User: The target is poly [ADP-ribose] polymerase from Percomorphaceae, possibly just one domain of it.

Target sequence: LFAMMDFAPTSPDLGHGHKVYMQKKHADSNELLERHLFHGTTQEAAEYICRNNFDPRLAGTNGKLLGHGSYFATSASVSHKYTTETVPHRLRHTFLAKVLVGKVTRGQSHYRRPPSCNSGSDFYDACVDCVANPEVFVVFDNCQCYPYYLIKYKDLDGVIEI

Starting binder sequence: RRRDRRLRVRVRNAADLDDDDDEAEREFEEELELPGPVLLIITLNGGSRELTAEQRETIREIVRNFAEVFQ

Folding the sequences together gives this model.
């Protein structure tokens, strides 16, 4: 059930994907902030992420309010809303991920990539629910995110065993 | 009439999951008072079998966040 995963890098803090993304953006590390963000999901999606990393192109085909990318939350409470209990064990799944964020803008449901900024000479790195105090981040490049821990959880008070 | 509720945390190395090796599971007990009993199973990959200080601090942050989920 649990496939091979490379969750925690053995070297200092940045994964290969983060370095590739920084190179692609020609970004100074001072311009990109690494965040520890939560991703709540289903068992089936969690298994896919464990094998393949987050994939913004495959994460849900339904329109999402902030764009067609991978969604991350600043708190487990927000990410909890995106989880689904398994049957019969009633487990929910959330990842803690390292996510490169940088320039942010308010998301829109039709975005399939980050919009441009600075008269088209640059691009935002993430979309958010609120620029002043974001609780949700959306990224569109799998090189920006890395699943670091998988958390399976349930509330025992709501469970009656036979 | 005190409710003695502890967060039960199991920490697993993802590489060891493929081997069906029970020695891969490590118990991590954090004394935290929660509104109700909660089970967390935390899987991480890589490193030595002993948790580093950074990993322990990350697990504490996870636990604190999930305490808020079950308020």
């Amino acid at each position: 059930l649990f496939a091979m995963m490379d969750f925690a890098p053995t070297s200092p803090d940045l994964g290969h994907g983060h370095k590739v993304y920084m190179q692609k953006k020609h970004a100074d590390s001072n311009e990109l902030l690494e965040r520890h963000l939560f991703h709540g999901t289903t068992q089936e999606a969690a298994e896919y992420i464990c094998r393949n990393n987050f994939d913004p192109r495959l994460a849900g085909t339904n329109g999402k309010l902030l764009g067609h990318g991978s969604y991350f939350a600043t708190s487990a409470s927000v990410s909890h809303k995106y989880t689904t209990e398994t049957v019969p064990h009633r487990l929910r799944h959330t990842f803690l991920a390292k996510v490169l964020v940088g320039k942010v803008t308010r998301g829109q449901s039709h975005y399939r990539r980050p919009p441009s900024c600075n008269s088209g000479s640059d691009f935002y790195d993430a979309c958010v629910d609120c620029v002043a105090n974001p609780e949700v981040f959306v990224v569109f490049d799998n090189c920006q995110c890395y699943p670091y821990y998988l958390i399976k959880y349930k509330d025992l008070d709501g469970v009656i065993e036979i | 009439r005190r409710r003695d509720r502890r967060l039960r945390v199991r920490v697993r190395n993802a590489a060891d999951l493929d081997d069906d090796d029970d020695e891969a599971e490590r118990e991590f007990e954090e004394e935290l008072e929660l509104p109700g009993p909660v089970l967390l199973i935390i899987t991480l990959n890589g490193g030595s079998r002993e948790l580093t200080a950074e990993q322990r601090e990350t697990i504490r942050e996870i636990v604190r966040n999930f305490a808020e989920v079950f308020q």

Every structure and outcome here is a computed prediction, not a laboratory measurement.

What's the likely effect of swapping Thr43Met, Arg56Leu and Asn65Gln into the binder?

Reply: Likely no real change in binding. Met43 keeps the backbone hydrogen bond to target Leu150 and adds packing against Leu150 and Lys152. Gln65 still bonds to the backbone of target Ala76 but no longer packs against it, and position 56 makes no lasting contact. The pose shifts, and binder Arg5 loses its salt bridge to target Asp157. The starting sequence remains the working design.

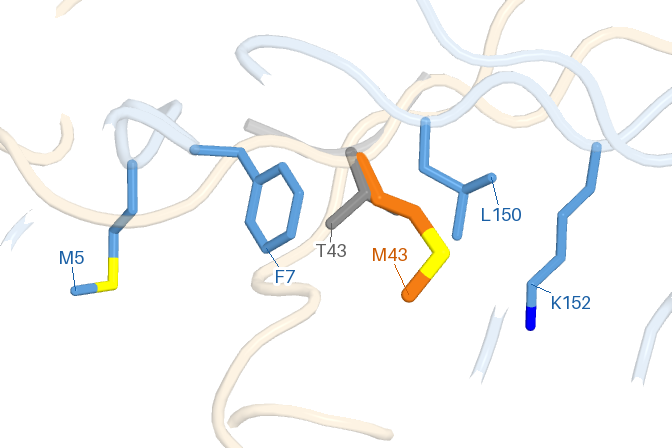
Thr43Met near target Leu150 and Lys152, with the old side chain gray, the new one orange and target residues blue. Only one of the repeated predictions is pictured each time, with dashes for its possible hydrogen bonds; the text follows the consensus of the predictions, so the two can differ.

User: How does a variant with Ile41Leu, Asn45Val and Ile62Ala fare against the working design?

Reply: It is predicted to fare worse and is dropped. In a shifted pose, Leu41 adds packing on target Lys152, and Val45 trades target Phe7 for Cys50, Pro147 and Tyr148. On the binder's helix, Ile62 lies against target Leu96, Tyr149 and Ile151, whereas alanine meets only Phe38. Uncovering that hydrophobic patch is a plausible cause, though the swaps aren't separated.

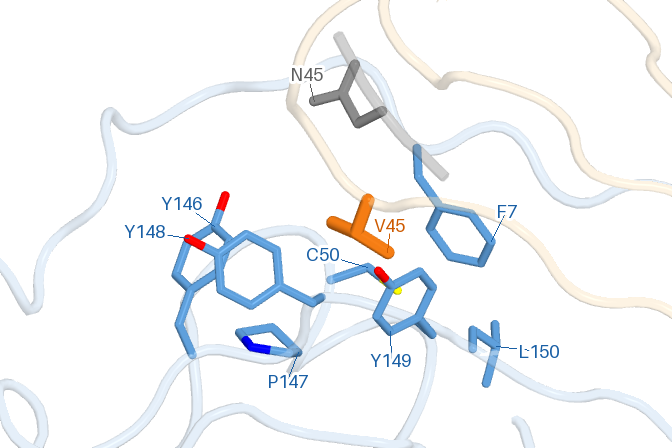
Asn45Val near target Phe7, Cys50, Pro147 and Tyr148.

User: Would the Val69Leu variant bind less well than the working design?

Reply: No, it is expected to bind about as well, so valine stays. Both side chains rest on target His80, and leucine exchanges target Ala76 for Ser77. This end of the helix seems to accept either.

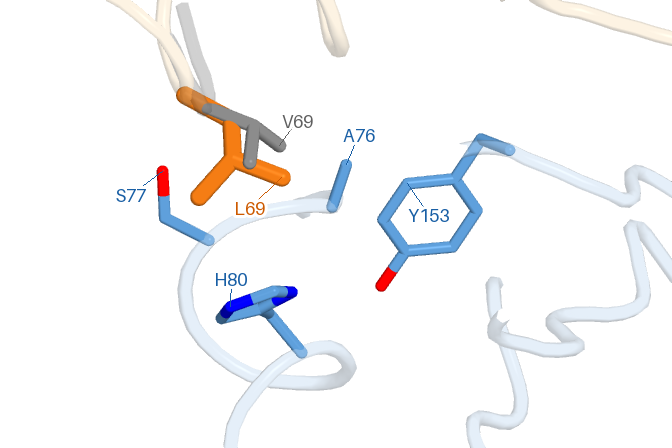
Val69Leu beside target Ala76, Ser77 and His80.

User: How does Leu44Pro affect the thermodynamic favourability of binding?

Reply: It is predicted to go up, and Pro44 enters the working design. Like leucine, proline packs against target Tyr149 from the end of the binder's third strand. Binder Ile59 now reaches Tyr149 too, and Glu54 hydrogen-bonds to target Tyr148, although the Arg5 salt bridge goes. Proline restricts the backbone, which may hold this region in a shape that suits the target.

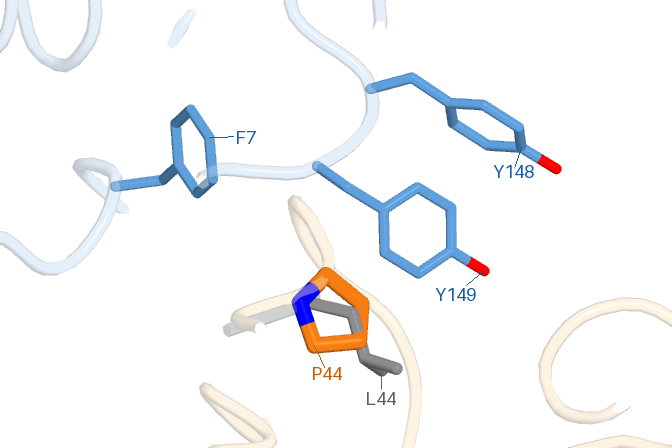
Leu44Pro near target Tyr148 and Tyr149.

User: By your best estimate, do Leu32Phe, Asn45Leu and Phe66Met together strengthen, weaken or preserve binding?

Reply: They preserve it, by this estimate, and aren't adopted. In the working design, Asn45 hydrogen-bonds to target Tyr146, Pro147 and Tyr148. Leucine retains only the backbone bond to Tyr148 but packs more widely, including on target Cys50, Phe95 and Tyr149. Met66 keeps target Ile151 and Tyr153 while giving up Phe38, Ala76 and Thr94. Position 32 stays off the interface. The pose moves, and gains may offset losses.

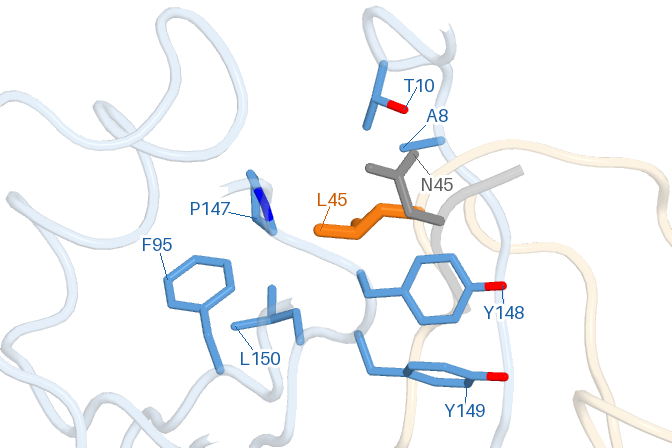
Asn45Leu among target Phe95, Pro147, Tyr148 and Tyr149.

User: What's the likely effect of Val38Ala?

Reply: Likely no real change in binding, so the working design stands. Valine only grazes target Lys154 and Leu156, and alanine does much the same, so there seems to be little to lose.

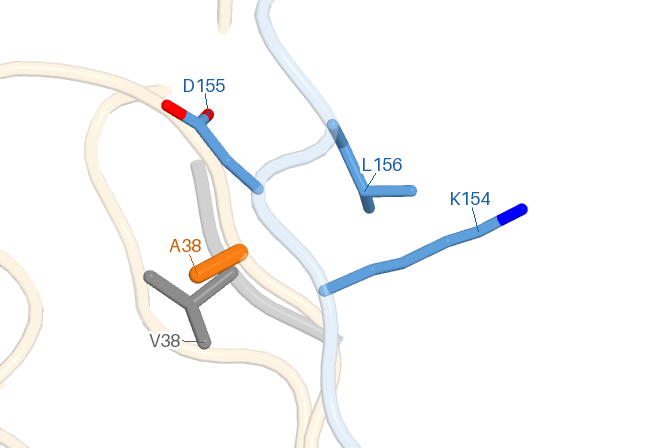
Val38Ala near target Lys154, Asp155 and Leu156.

User: How does Asn45Leu fare on its own?

Reply: About equally in the prediction, and it isn't kept this round. Leucine again trades asparagine's side-chain hydrogen bonding for packing, here on target Phe95, Pro147, Tyr148 and Tyr149. The backbone bond to Tyr148 survives a shift in pose, while binder Glu54's bond is lost. Polar and hydrophobic contacts appear to be worth about the same here.

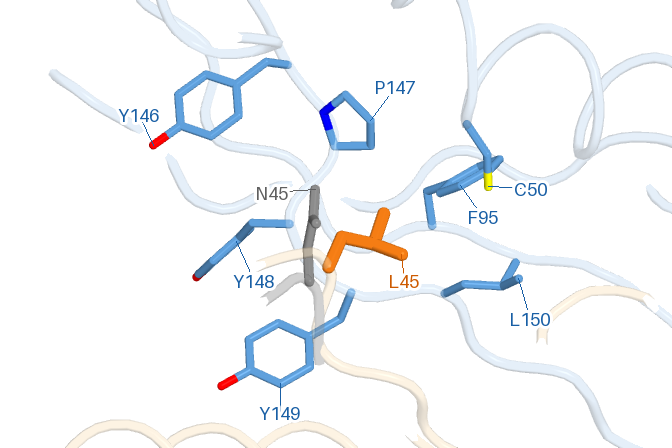
Asn45Leu near target Phe95, Tyr146, Pro147 and Tyr148.

User: Would a variant with Glu61Ser, Asn65Arg and Glu68Asp bind less well?

Reply: Yes, far less well according to the model, and it is discarded. Asn65 packs on target Phe38 and Ala76 and bonds to the Ala76 backbone. Arginine keeps Phe38 but bonds to the backbones of target His36 and Thr74 instead. The two glutamates only brush the target to begin with. The pose shifts, and binder Asn45 loses its bond to target Tyr146. A long, charged residue at 65 may unseat the helix, but removing Glu61's charge could also matter.

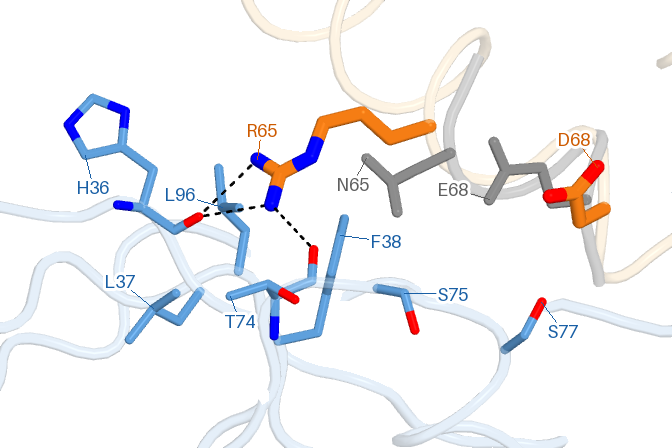
Asn65Arg and Glu68Asp near target His36, Phe38, Thr74 and Ser77.

User: What do Glu27Leu, Asn45Leu and Val63Ala do to the favourability of binding?

Reply: The computed favourability goes up, and all three join the working design. Leu45 packs on target Phe95 and the stretch from Pro147 to Leu150, keeping the backbone bond to Tyr148. Elsewhere, binder Asp21 gains a salt bridge to target Lys152, and Phe70 reaches target His80. Positions 27 and 63 have no stable target contact. Since Asn45Leu alone is neutral, they presumably help indirectly, perhaps through the binder's fold.

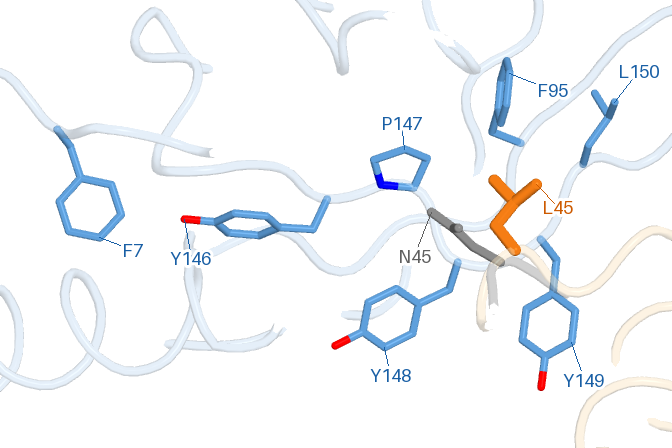
Asn45Leu against target Phe95 and Pro147 through Leu150.

User: What is your estimate for Arg2Tyr, Arg8Asn and Ile42Glu together?

Reply: They weaken binding, by this estimate, and are left out. Positions 2 and 8 don't engage the target. Ile42 packs on target Tyr149, whereas glutamate forms a salt bridge with target Lys152 and a backbone bond with Leu150. The strand's pairing shifts, and binder Asp21 loses its own bridge to Lys152. A charge probably suits this hydrophobic position poorly, even when it finds a partner.

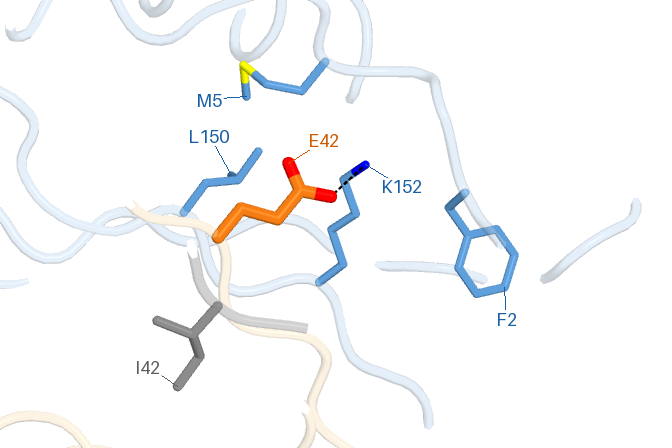
Ile42Glu near target Leu150 and Lys152, with the old binder laid onto the new pose.

User: What's the likely effect of Arg12Phe, Thr43Ser and Ile62Val?

Reply: Likely a loss in binding, so none is kept. Phe12 removes a positive charge near target Lys152, and Ser43 keeps the backbone bond to target Leu150. Val62, however, only skims target Leu96 and Ile151 and misses Tyr149. Binder Thr58 also leaves Tyr149, and the Asp21 salt bridge breaks. As with alanine, a smaller residue at 62 is a suspect without being isolated.

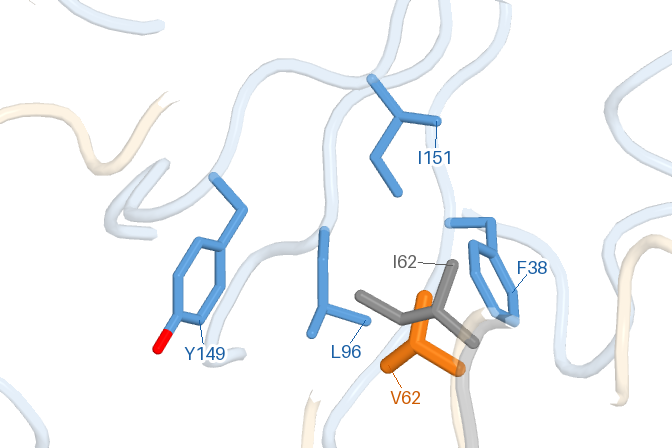
Ile62Val facing target Phe38, Leu96, Tyr149 and Ile151.

User: How does the Asp21Met, Val38Trp and Leu39Gly variant fare?

Reply: Worse in the model, and the working design is unchanged. Trp38 adds packing on target Lys154 and Asp155, but Met21 cannot form the salt bridge to target Lys152. Gly39 keeps its backbone bond to Lys154 while losing leucine's packing on Lys154 and target Leu156, and the pose shifts. Glycine's flexibility may also loosen the strand.

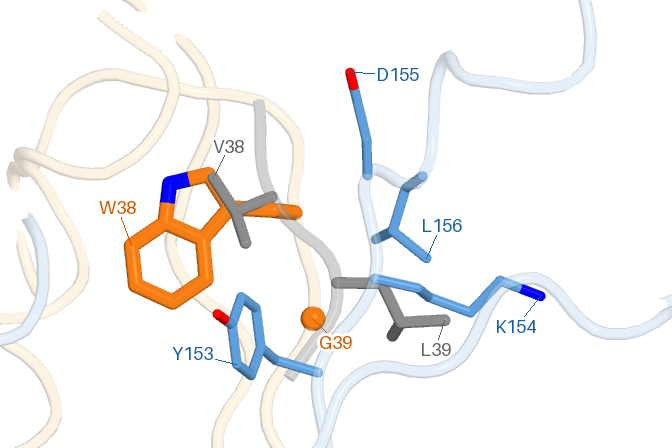
Leu39Gly and Val38Trp beside target Lys154, Asp155 and Leu156.

User: Would Asp18Asn, Pro37Tyr and Ile62Leu make it bind less well?

Reply: No, predicted binding is about the same, and they aren't carried forward. Position 18 is out of contact. Tyr37 keeps the backbone bond to target Leu156 and packs on both Leu156 and Asp157. Leu62 covers target Leu96, Tyr149 and Ile151 as isoleucine does, and adds Phe38. That fits the idea that position 62 needs hydrophobic bulk more than one exact shape.

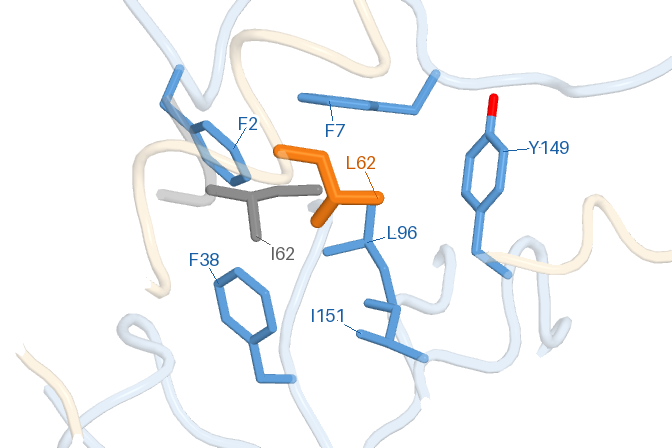
Ile62Leu against target Phe38, Leu96, Tyr149 and Ile151.

User: How does Leu45Tyr affect the favourability of binding?

Reply: It is essentially unaffected in the prediction, so leucine stays. Tyrosine leaves target Phe95, Pro147, Tyr149 and Leu150 for Phe2, Pro12 and Leu14, while still packing on Tyr148 and bonding to its backbone. One hydrophobic surface seems to substitute for another.

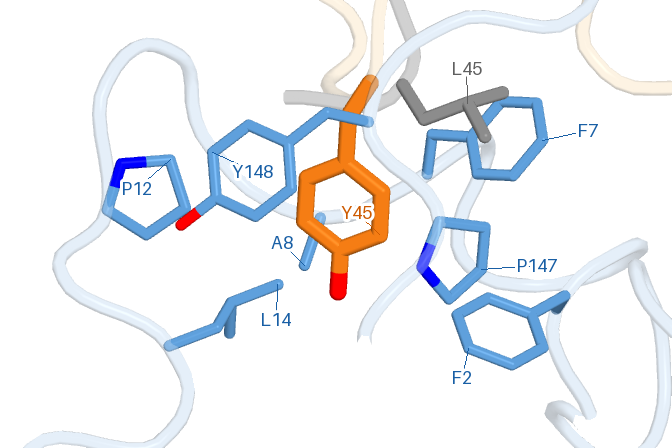
Leu45Tyr near target Phe2, Pro12, Leu14 and Tyr148.

User: Do Pro37Ala, Leu40Arg and Leu45Gly strengthen, weaken or preserve binding?

Reply: They weaken it greatly, by this estimate, and are rejected. The binder takes a different pose in which none of these positions holds the target. Gone are Pro37's backbone bond to target Leu156, Leu40's packing on Tyr153, and Leu45's packing and bond at Tyr148. The swaps alter both ends and the middle of the pairing strand, so blame can't be assigned to just one.

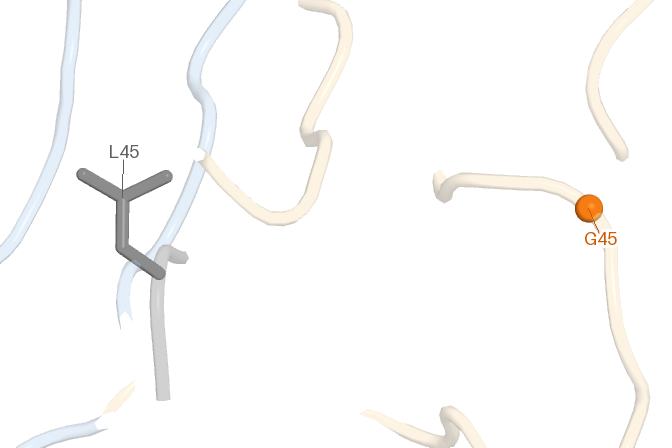
Leu45Gly, with the old binder laid onto the new pose and no target residue close enough to be drawn.

User: What's the likely effect of Arg8Ile?

Reply: Likely no real change in binding, and arginine is retained. On the binder's first strand, Arg8 has no lasting target contact, and isoleucine just brushes target Leu156. Binder Pro37 regains packing there, apparently too little to matter.

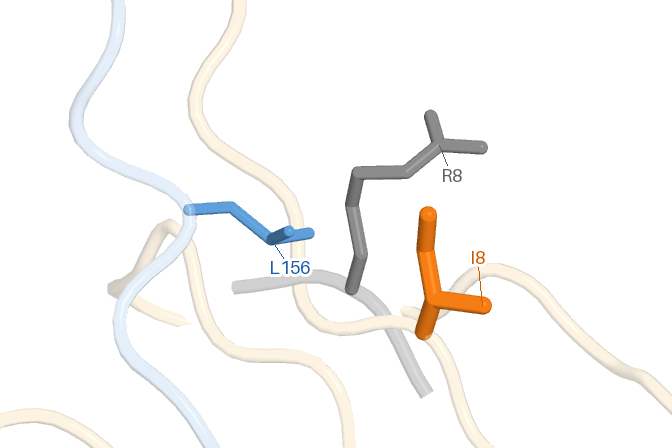
Arg8Ile near target Leu156.

User: How does Val38Met fare against the working design?

Reply: It is predicted to fare better and becomes the working design. Valine only grazes target Tyr153, Lys154 and Leu156, while methionine packs against Tyr153. Binder Pro37 also packs on Leu156 and Ile42 on target Ile151, though Val69 leaves Tyr153 and Phe70 leaves target Arg92. The long, flexible side chain probably reaches an aromatic surface that valine and alanine are too short to use.

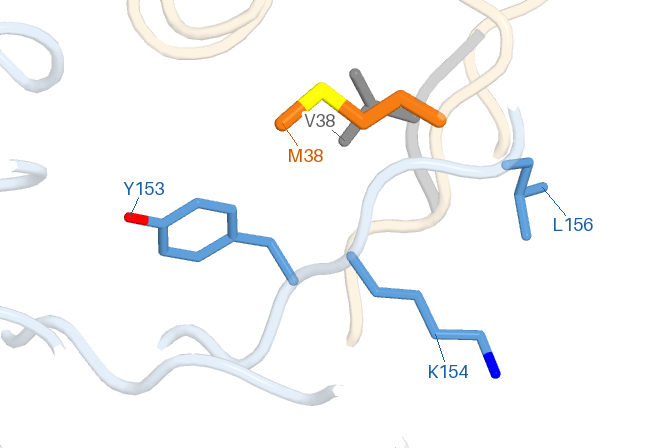
Val38Met beside target Tyr153, Lys154 and Leu156.

User: Would the Leu40Ala variant bind less well?

Reply: Yes, it is expected to bind far less well, so leucine stays. From the middle of the pairing strand, Leu40 packs on target Tyr153, whereas alanine makes only glancing contact with Ile151, Lys152 and Tyr153. The Asp21 salt bridge and Pro37's packing on target Leu156 also disappear. This lone swap suggests that leucine's bulk supports the surrounding interface.

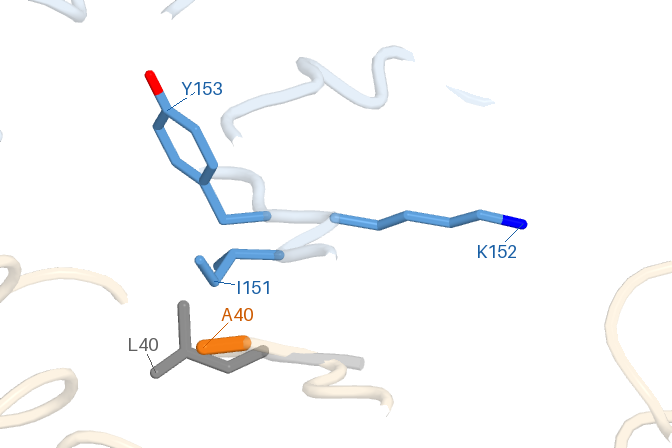
Leu40Ala facing target Ile151, Lys152 and Tyr153.

User: How do Asp21Ala, Leu39Met and Phe70Ser affect the favourability of binding?

Reply: It goes down in the model, and they are set aside. Ala21 gives up the salt bridge to target Lys152. Met39 keeps the backbone bond to target Lys154 and the packing on Leu156, but no longer packs on Lys154. Ser70 loses all of phenylalanine's contacts, with target His80, Tyr153, Lys154 and Asp155. Any of these losses could contribute.

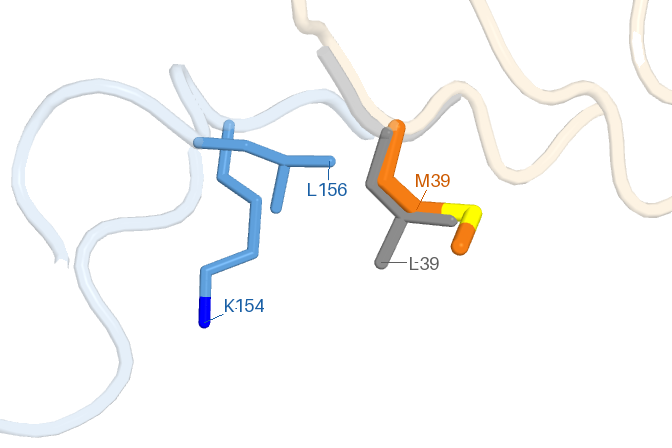
Leu39Met near target Lys154 and Leu156.

User: Which design is best overall, and what does this target want from a binder?

Reply: The best carries Glu27Leu, Val38Met, Leu44Pro, Asn45Leu and Val63Ala. It is predicted to bind far better than the starting design, with a confidently modelled interface.

Final sequence: RRRDRRLRVRVRNAADLDDDDDEAERLFEEELELPGPMLLIITPLGGSRELTAEQRETIREIARNFAEVFQ

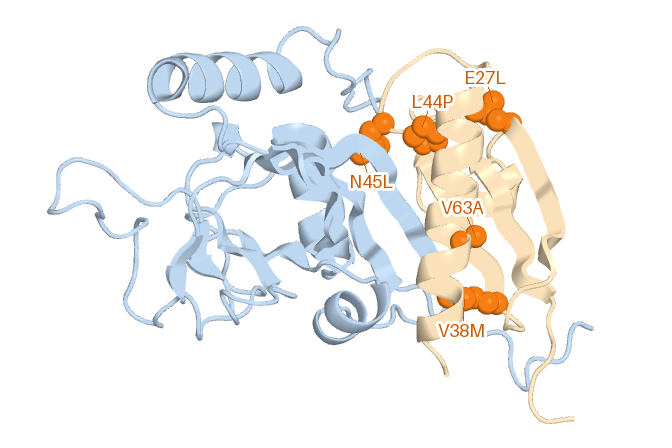
The whole final complex, with the target pale blue, the binder pale orange and side chains that differ from the start as orange spheres.

The predictions favor a binder strand paired along the target's edge, with backbone bonds from binder positions 37, 39, 41, 43 and 45 to target Leu156, Lys154, Lys152, Leu150 and Tyr148. The clearest side-chain preferences, each from a lone swap, are Leu40 and Met38 against target Tyr153 and Pro44 against Tyr149. Grouped swaps also point to hydrophobic residues at 39 and 42, while position 45 accepts asparagine, leucine or tyrosine.

On the binder's helix, the predictions favor isoleucine or leucine at 62, over target Leu96, Tyr149 and Ile151, and asparagine or glutamine at 65, bonding to the backbone of target Ala76. Large hydrophobic residues at 66 and 70 cover Tyr153 further. An acidic residue at 21 may help through target Lys152, though it is never changed alone.

Above all, they argue against shrinking Leu40. Less certainly, because these swaps come in groups, they argue against charges at 40, 42 or 65, glycine at 39 or 45, and small side chains at 62 or 70.